A protein surface that mixes oily side chains with polar and charged ones poses a chemical problem: a binder gains by covering the former, but pays for stripping water from the latter unless it offers them new partners. Here that surface belonged to phosphopantetheine adenylyltransferase from a Saprospiraceae bacterium, and the binder was a 70-residue minibinder. All structures and binding effects described here, however plausible, were computed rather than measured.

Target sequence: MKIAVFPGSFDPITSGHVDIVKRAIPLFDEIVVAIGENTQKTYLYSLDQRLTWLRKVFRDEPTIRIDHYEGLTAHYCRDINAHYMIRGLRNASDFDYEKTISQLNSIVVDNLETVFLISRPSFSHISSTIVREIIKGEGDASPFLPPEIQV

Starting binder, for which modelling found no reliable placement on the target: DDEDDEELLKRIEKLLEKFYKKRSEELKYIYKKLKKKGMSLGEIFKALAIFIAYNYGDDDDIEDVMAFLR

Backbone model:
Amino acid sequence: MKIAVFPGSFDPITSGHVDIVKRAIPLFDEIVVAIGENTQKTYLYSLDQRLTWLRKVFRDEPTIRIDHYEGLTAHYCRDINAHYMIRGLRNASDFDYEKTISQLNSIVVDNLETVFLISRPSFSHISSTIVREIIKGEGDASPFLPPEIQV
Amino acid sequence: DDEDDEELLKRIEKLLEKFYKKRSEELKYIYKKLKKKGMSLGEIFKALAIFIAYNYGDDDDIEDVMAFLR
């Protein structure tokens, strides 16, 4: 059984995230979209709100499960017997950074592989950071969000 | 060499504990794994800094670490 984890803070989930996850569906038997909780980070939205949004966005996808965890992403993957991670790449700068992380994750936990999907051009400019800035500035973030959610 | 590596790791752990205090056990675990895989101390230091920023920092911390390590 091929289980993949798509980790992130999802603060909030964006249409870019949804695009990556949905394109990965045919590659795996199950995808766990998982919020990694870190007490050192400040989040715009509560964990409960972020989980609620993930459940709403993916409610019609029977092979997607929603979860959250603390600690290292690689340990979470091992603990649920997931041997794959999914990440999106928007640009070359993402690749340098994500390559290092994927190499470390595979060293920390045996039998863990990271699969990268390259963002489509229409989604390459979308990040939760930009979305949060628009929201804090009282702008309209709806073009960058899944249609299922309201902020 | 292993004893010198262990002392360097302790100094790295102490420096980073100010920011990520409950993570020192994870750093030691990762160090031992990377050392067994044959990575040099320099390689391990760079990798740990990136890994810490990824797992415990924010986007600004990641940018700072990547800029510092160039």

Every edit was made in the binder, and each mutant was built on and compared with the current lead, initially this starting sequence.

## Mutant 1: I62F

In the I62F variant, the predicted interaction with the target was about the same. The new phenylalanine in binder helix 4 lay against the target's Tyr97, but this aromatic contact brought no clear advantage, and the edit was dropped.

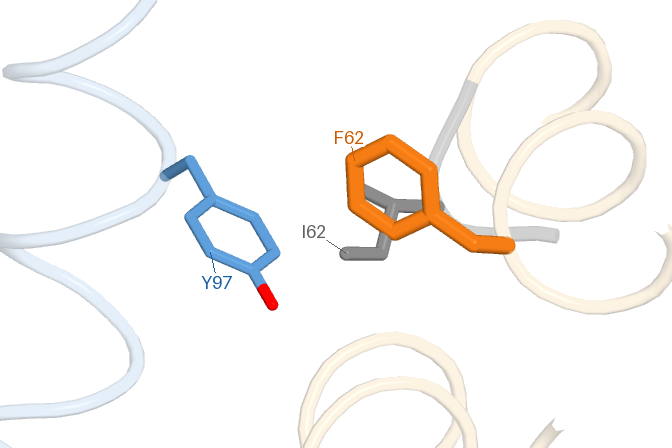
I62F beside the target's Tyr97, with the old side chain in gray, the new one in orange and target residues in blue. Only one of the repeated predictions is pictured each time, with dashes for its possible hydrogen bonds; only those that persist from model to model count as bonds in the text.

## Mutant 2: Y54L

Against the target, Y54L made for a worse predicted binder. The edit took a ring and a hydroxyl out of binder helix 3. Neither version could be placed reliably, so contacts could not explain the decline. Tyr54 stayed.

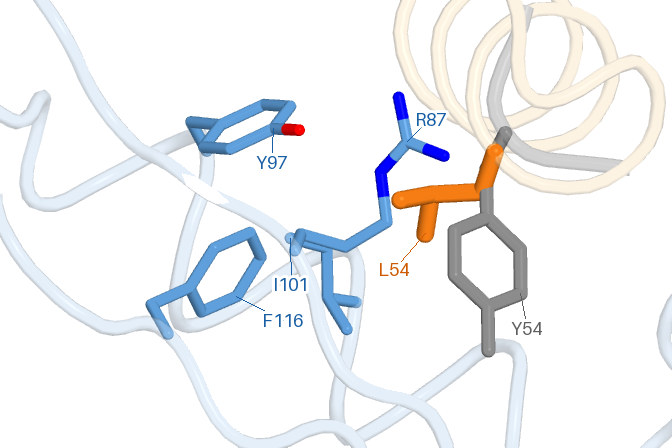
Y54L, with the old binder laid onto the new pose, near the target's Arg87, Tyr97, Ile101 and Phe116.

## Mutant 3: F51W

When the binder took on F51W, its predicted engagement was greatly enhanced. The previously uncertain complex now had a defined arrangement, with Trp51 of binder helix 3 resting against the target's Leu72, Leu104, Asn105 and Val108. The broader indole ring probably covered this largely hydrophobic patch well enough to anchor the binder. This mutant became the current lead.

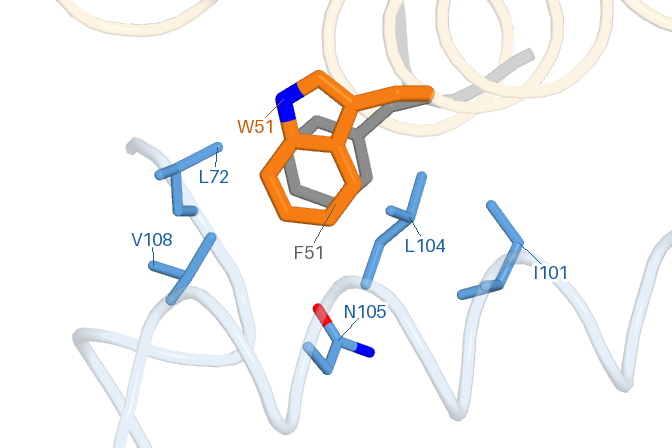
F51W among the target's Leu72, Ile101, Leu104, Asn105 and Val108.

## Mutant 4: I50M

In the I50M variant, the modelled interaction was weakened. Ile50, in binder helix 3, had fitted against the target's Tyr97, Thr100 and Ile101, and methionine no longer reached Ile101. The binder's Val65 and Leu69 also left the target's Tyr97, and Leu69 left Asp96, suggesting that the longer side chain disturbed its neighbours. Ile50 was retained.

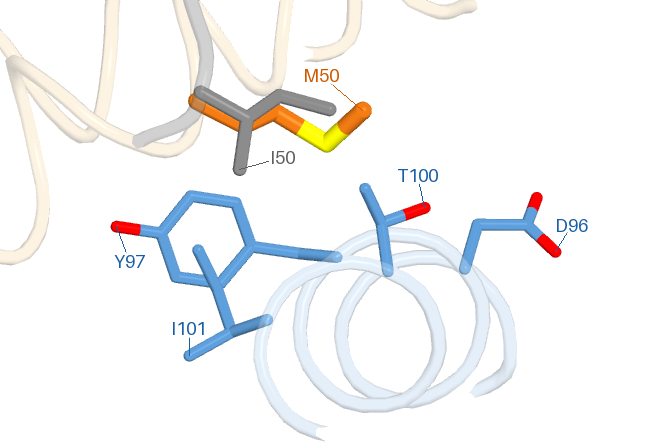
I50M near the target's Asp96, Tyr97, Thr100 and Ile101.

## Mutant 5: Y54M

Y54M made for a far worse predicted binder. The binder's Tyr54 had hydrogen-bonded to the target's Thr73 while lying against Tyr97 and Ile101. With methionine, the placement of the binder became uncertain again. As with leucine earlier, a side chain without a ring seemed a poor substitute, and the edit was discarded.

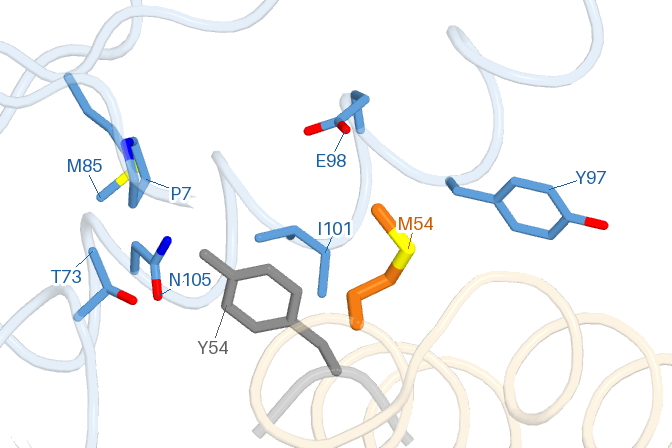
Y54M with target residues including Thr73, Met85, Tyr97 and Ile101.

## Mutant 6: I50V/W51F/M66R

With I50V/W51F/M66R, the binder's predicted engagement was roughly preserved. Val50 kept isoleucine's target partners, while Phe51 kept the hydrophobic patch but lost the target's Asn105. In binder helix 4, Met66 had touched the target's Asp94 and Tyr97. Arginine stayed against Tyr97 and formed a salt bridge with Asp94, though it also approached the target's positively charged Arg90.

Elsewhere, the binder's Ala47 met the target's Leu104, and its Tyr54 and Asn55 gained contacts with Thr73. Gains and losses may have cancelled, and the current lead stood.

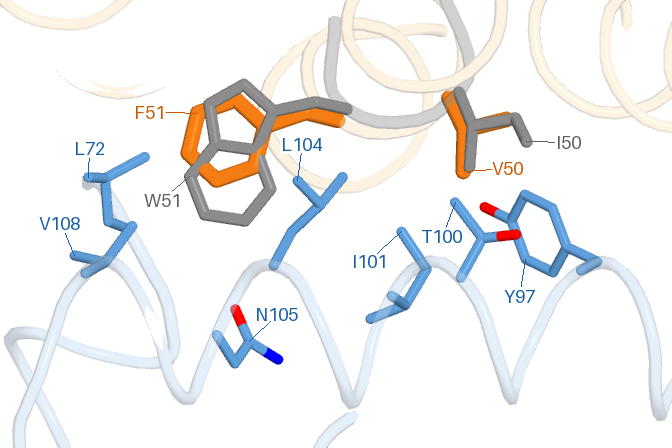
W51F and I50V facing the target's Leu72, Tyr97, Thr100, Ile101, Leu104, Asn105 and Val108.

## Mutant 7: Y54W/M66R

In the Y54W/M66R variant, the predicted interaction was strengthened. Binder Trp54 gave up tyrosine's hydrogen bond but spread across the target's Thr73, Tyr97, Ile101 and Asn105, suggesting that a broad ring mattered more here than a hydroxyl. Binder Arg66 again paired with the target's Asp94, close to Arg90. Neither edit was tested alone, so the credit belonged to the pair, and both entered the current lead.

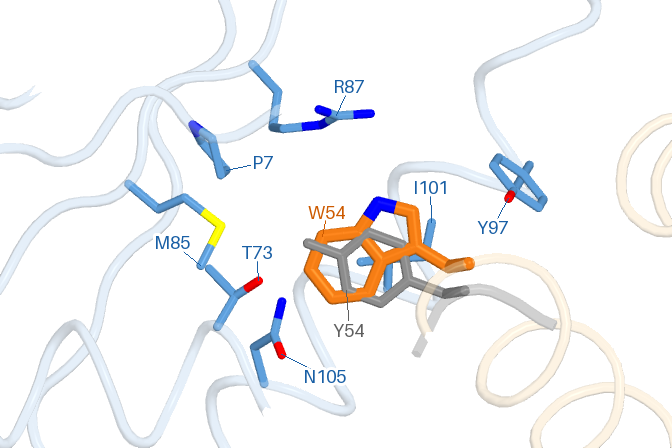
Y54W with target residues including Thr73, Tyr97, Ile101 and Asn105.

## Mutant 8: K22S/I50F/D59G

Against the target, K22S/I50F/D59G made for a far worse predicted binder. In binder helix 1, Ser22 lost lysine's faint contact with the target's Gln40. Phe50 missed the target's Ile101, and Gly59, in helix 4, gave up aspartate's salt bridge to the target's Arg132, only grazing Arg87 and Tyr97.

The binder shifted, its Arg66 leaving the target's Asp94 and Tyr97 and its Leu69 leaving Tyr97. Crowding at position 50 and the lost charge were both plausible causes. None of these edits was kept.

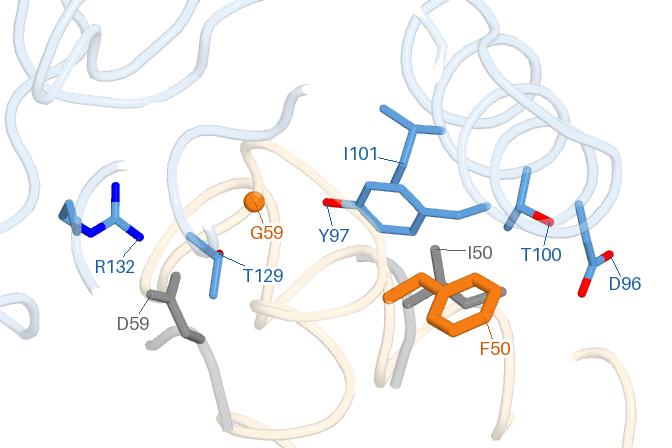
I50F and D59G with target residues including Tyr97, Thr100, Ile101 and Arg132.

## Mutant 9: A47T/A53L/Y56F

When the binder took on A47T/A53L/Y56F, all in helix 3, its modelled engagement was severely impaired. Thr47 pressed more closely than alanine on the target's Thr100 and Leu104, while Leu53 still only brushed Tyr97. Phe56 kept the backbone hydrogen bond to the target's Asn38 and the contact with Leu72, adding packing against Asn38 and Gly71.

Binder Trp51 traded packing for a hydrogen bond with the target's Asn105, and binder Asn55 bonded to the Thr73 backbone, but the binder's Val65 and Leu69 lost Tyr97. Enlarging the alanines may have wedged the surfaces apart, though no single edit could be blamed. The mutant was set aside.

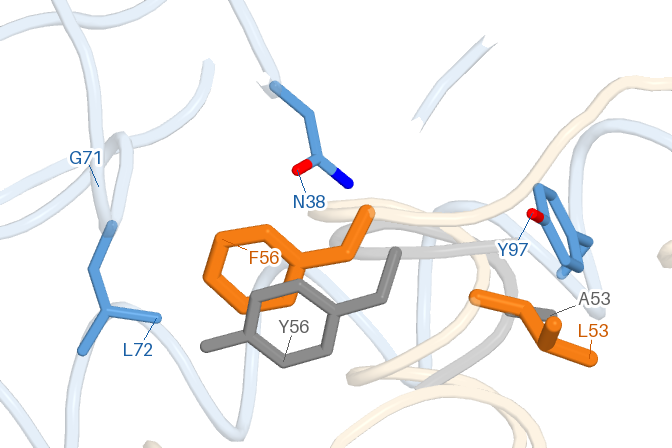
Y56F and A53L near the target's Asn38, Gly71, Leu72 and Tyr97.

## Mutant 10: I50Y

In the I50Y variant, the computed interaction was greatly weakened. Like methionine and phenylalanine, tyrosine touched the target's Tyr97 and Thr100 but missed Ile101. The binder's Val65 and Leu69 again lost Tyr97, and a new hydrogen bond from its Asp59 to the target's Thr129 did not compensate. Position 50 apparently needed a compact, beta-branched side chain, and isoleucine stayed.

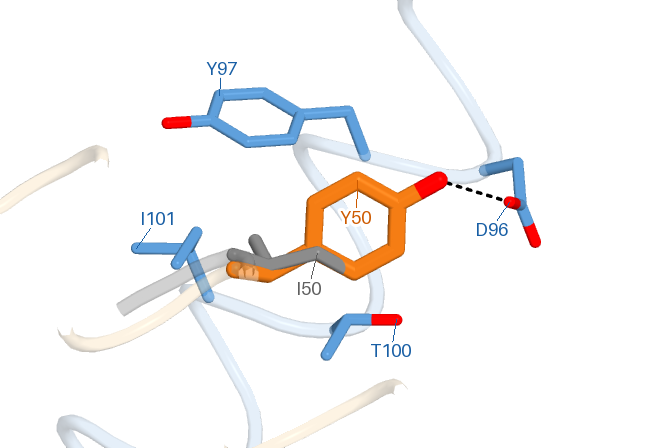
I50Y near the target's Asp96, Tyr97, Thr100 and Ile101.

## Mutant 11: E26W/W54V

E26W/W54V made for a far worse predicted binder. Glu26, in binder helix 2, had touched the target's Leu72, and Trp54 had covered the patch around Tyr97 and Ile101. The mutant had no dependable binding arrangement. Losing the ring at position 54 fitted the earlier results, although Trp26 may have contributed. Both edits were dropped.

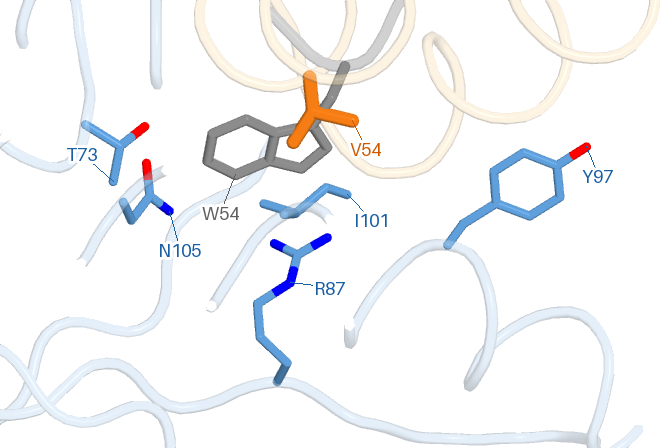
W54V near the target's Thr73, Arg87, Tyr97, Ile101 and Asn105.

## Mutant 12: I62E

With I62E, the binder's expected engagement was essentially preserved. Isoleucine had only skimmed the target's Tyr97, whereas glutamate hydrogen-bonded to it. The cost of taking a carboxylate partly out of water may have offset that bond. The current lead kept Ile62.

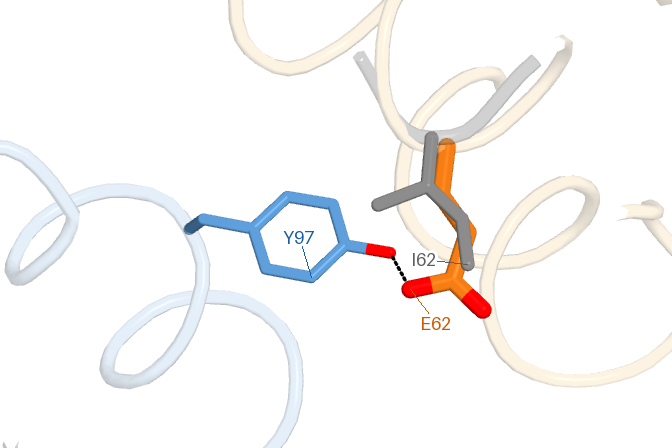
I62E beside the target's Tyr97.

## Mutant 13: R23Y/D64I/F68M

In the R23Y/D64I/F68M variant, the predicted interaction was strengthened. Arg23, in a binder loop, had made no lasting target contact, but tyrosine settled against the target's Leu72. The binder's Phe19 joined it there, and its Glu26 gained packing and a hydrogen bond with the target's His75. Positions 64 and 68, in helix 4, had no persistent target partner before or after.

Meanwhile, the binder's Leu34, Lys37 and Trp51 lost packing against the target's Leu104, Ile107 and Asn105, respectively. Better coverage of Leu72 was a plausible source of the gain, but the edits were not separated. All three passed into the current lead.

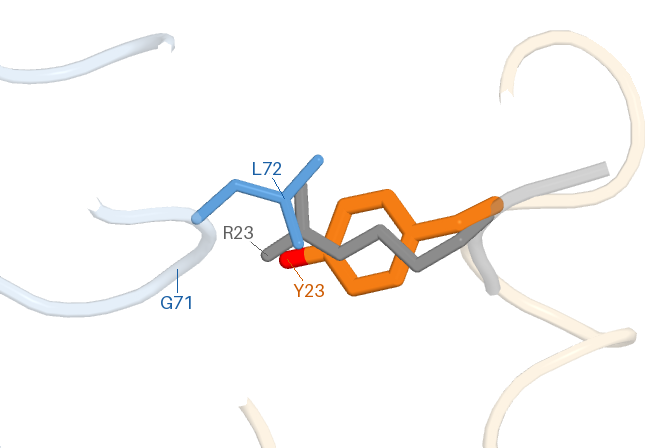
R23Y, with the old binder laid onto the new pose, beside the target's Gly71 and Leu72.

## Mutant 14: W51F/I62E

Against the target, W51F/I62E made for a worse predicted binder. Phe51 touched the same target residues as tryptophan but, lacking the indole NH, could not hydrogen-bond to Asn105. Glu62 only grazed the target's Tyr97, where isoleucine had by now been making firm contact. The binder's Lys18 lost a hydrogen bond to the target's Gln40, and its Leu34 replaced Ile30 against Leu104.

Each edit had appeared in an earlier mutant with little net effect, so their cost probably depended on context. Neither was kept.

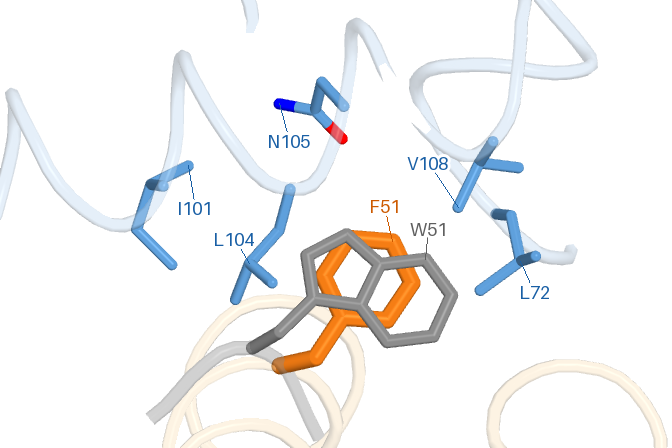
W51F among the target's Leu72, Ile101, Leu104, Asn105 and Val108.

## Mutant 15: L27V

When the binder took on L27V, its predicted engagement was enhanced. Neither side chain at this helix 2 position made lasting contact with the target, so the contacts did not explain the gain; a change in the binder's own packing was one possibility. This mutant became the current lead.

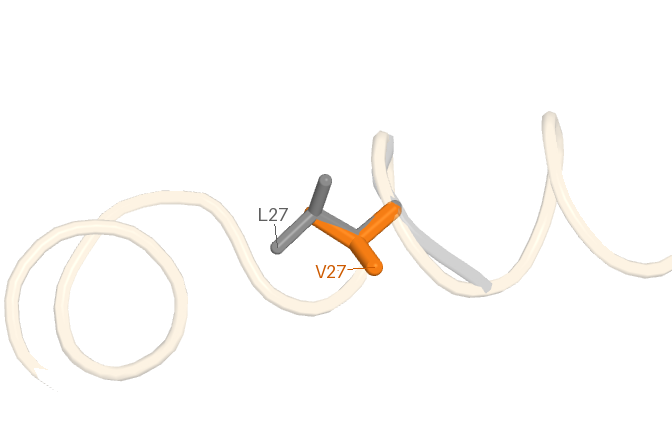
L27V, with no target residue close enough to be drawn.

## Mutant 16: K33T

In the K33T variant, the modelled interaction was about the same. Both lysine and threonine, in binder helix 2, rested against the target's Ile107. That contact probably needed only some nonpolar surface, which either could supply. Lys33 remained.

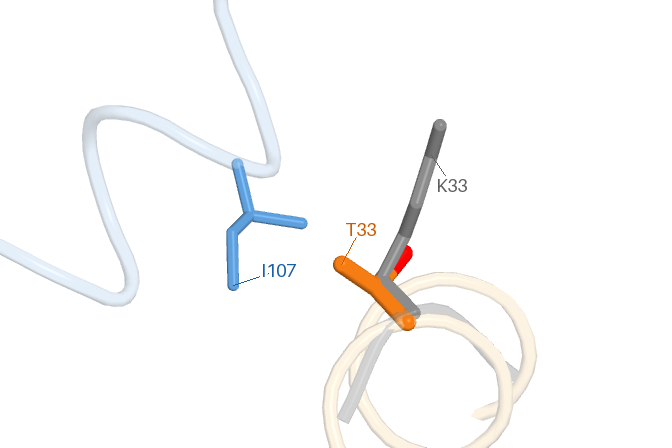
K33T beside the target's Ile107.

## Mutant 17: Y56F

Y56F made for a worse predicted binder. Both residues lay against the target's Gln40 and hydrogen-bonded through their backbone to Asn38, so the contacts left the decline unexplained. The hydroxyl may simply have suited these polar surroundings, and the binder kept Tyr56.

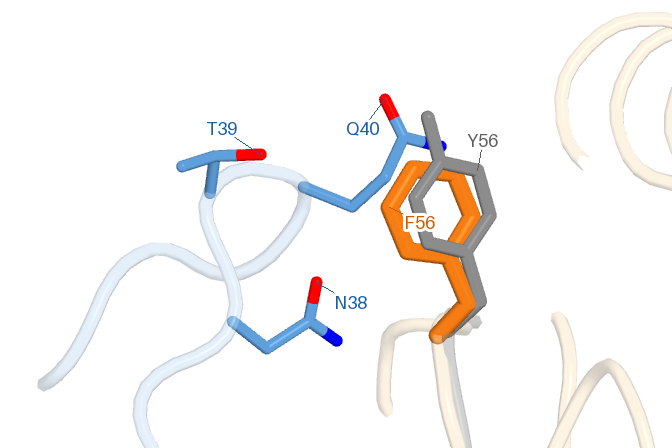
Y56F near the target's Asn38, Thr39 and Gln40.

## Mutant 18: I30L

With I30L, the binder's predicted engagement was largely preserved. Leucine, in helix 2, kept isoleucine's contacts with the target's Leu104 and Val108 and added Ile107, while binder Glu26 lost its hydrogen bond to the target's His75. The changes may have balanced, and the edit was not adopted.

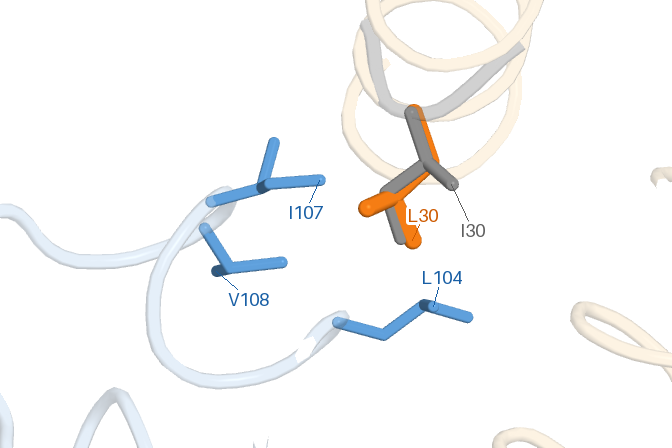
I30L against the target's Leu104, Ile107 and Val108.

## What the target wanted

The best design overall was mutant 15, carrying R23Y/L27V/F51W/Y54W/D64I/M66R/F68M. It was predicted to bind far better than the start, with a confidently modelled interface.

Final sequence: DDEDDEELLKRIEKLLEKFYKKYSEEVKYIYKKLKKKGMSLGEIFKALAIWIAWNYGDDDDIEIVRAMLR

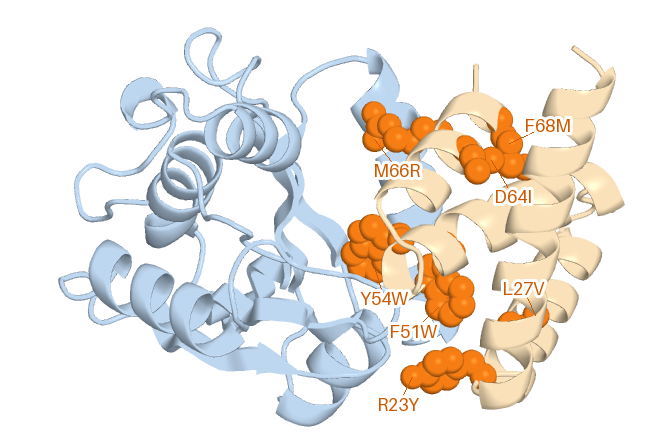
The whole final complex, with the target in pale blue, the binder in pale orange and side chains that differ from the start as orange spheres.

The predictions favored an interface centred on binder helix 3. Tryptophan at position 51 covered the target's Leu72, Leu104 and Val108 and hydrogen-bonded to Asn105. A large aromatic at 54, tryptophan in the best design, lay against the target's Thr73, Met85, Tyr97 and Ile101. Beside them, position 50 suited a compact, branched side chain able to reach Ile101.

Around this core, the favored design placed its Phe19 and Tyr23 on the target's Leu72, nonpolar surface from helix 2 on Leu104, Ile107 and Val108, and Ile62 and Leu69 on Tyr97. Its polar groups found partners too: binder Glu26 with target His75, Asn55 with the Thr73 backbone, the backbone of Tyr56 and Gly57 with Asn38, Asp59 with Lys41 and Arg132, and Arg66 with Ser93 and Asp94. Most of these were not tested individually, and positions 30, 33 and 62 tolerated substitution.

The predictions disfavored long or aromatic side chains at binder position 50, non-aromatic ones at 54, and removal of the hydroxyl at 56. They also warned against changes that pulled binder helix 4 away from the target's Tyr97, even when new contacts appeared elsewhere.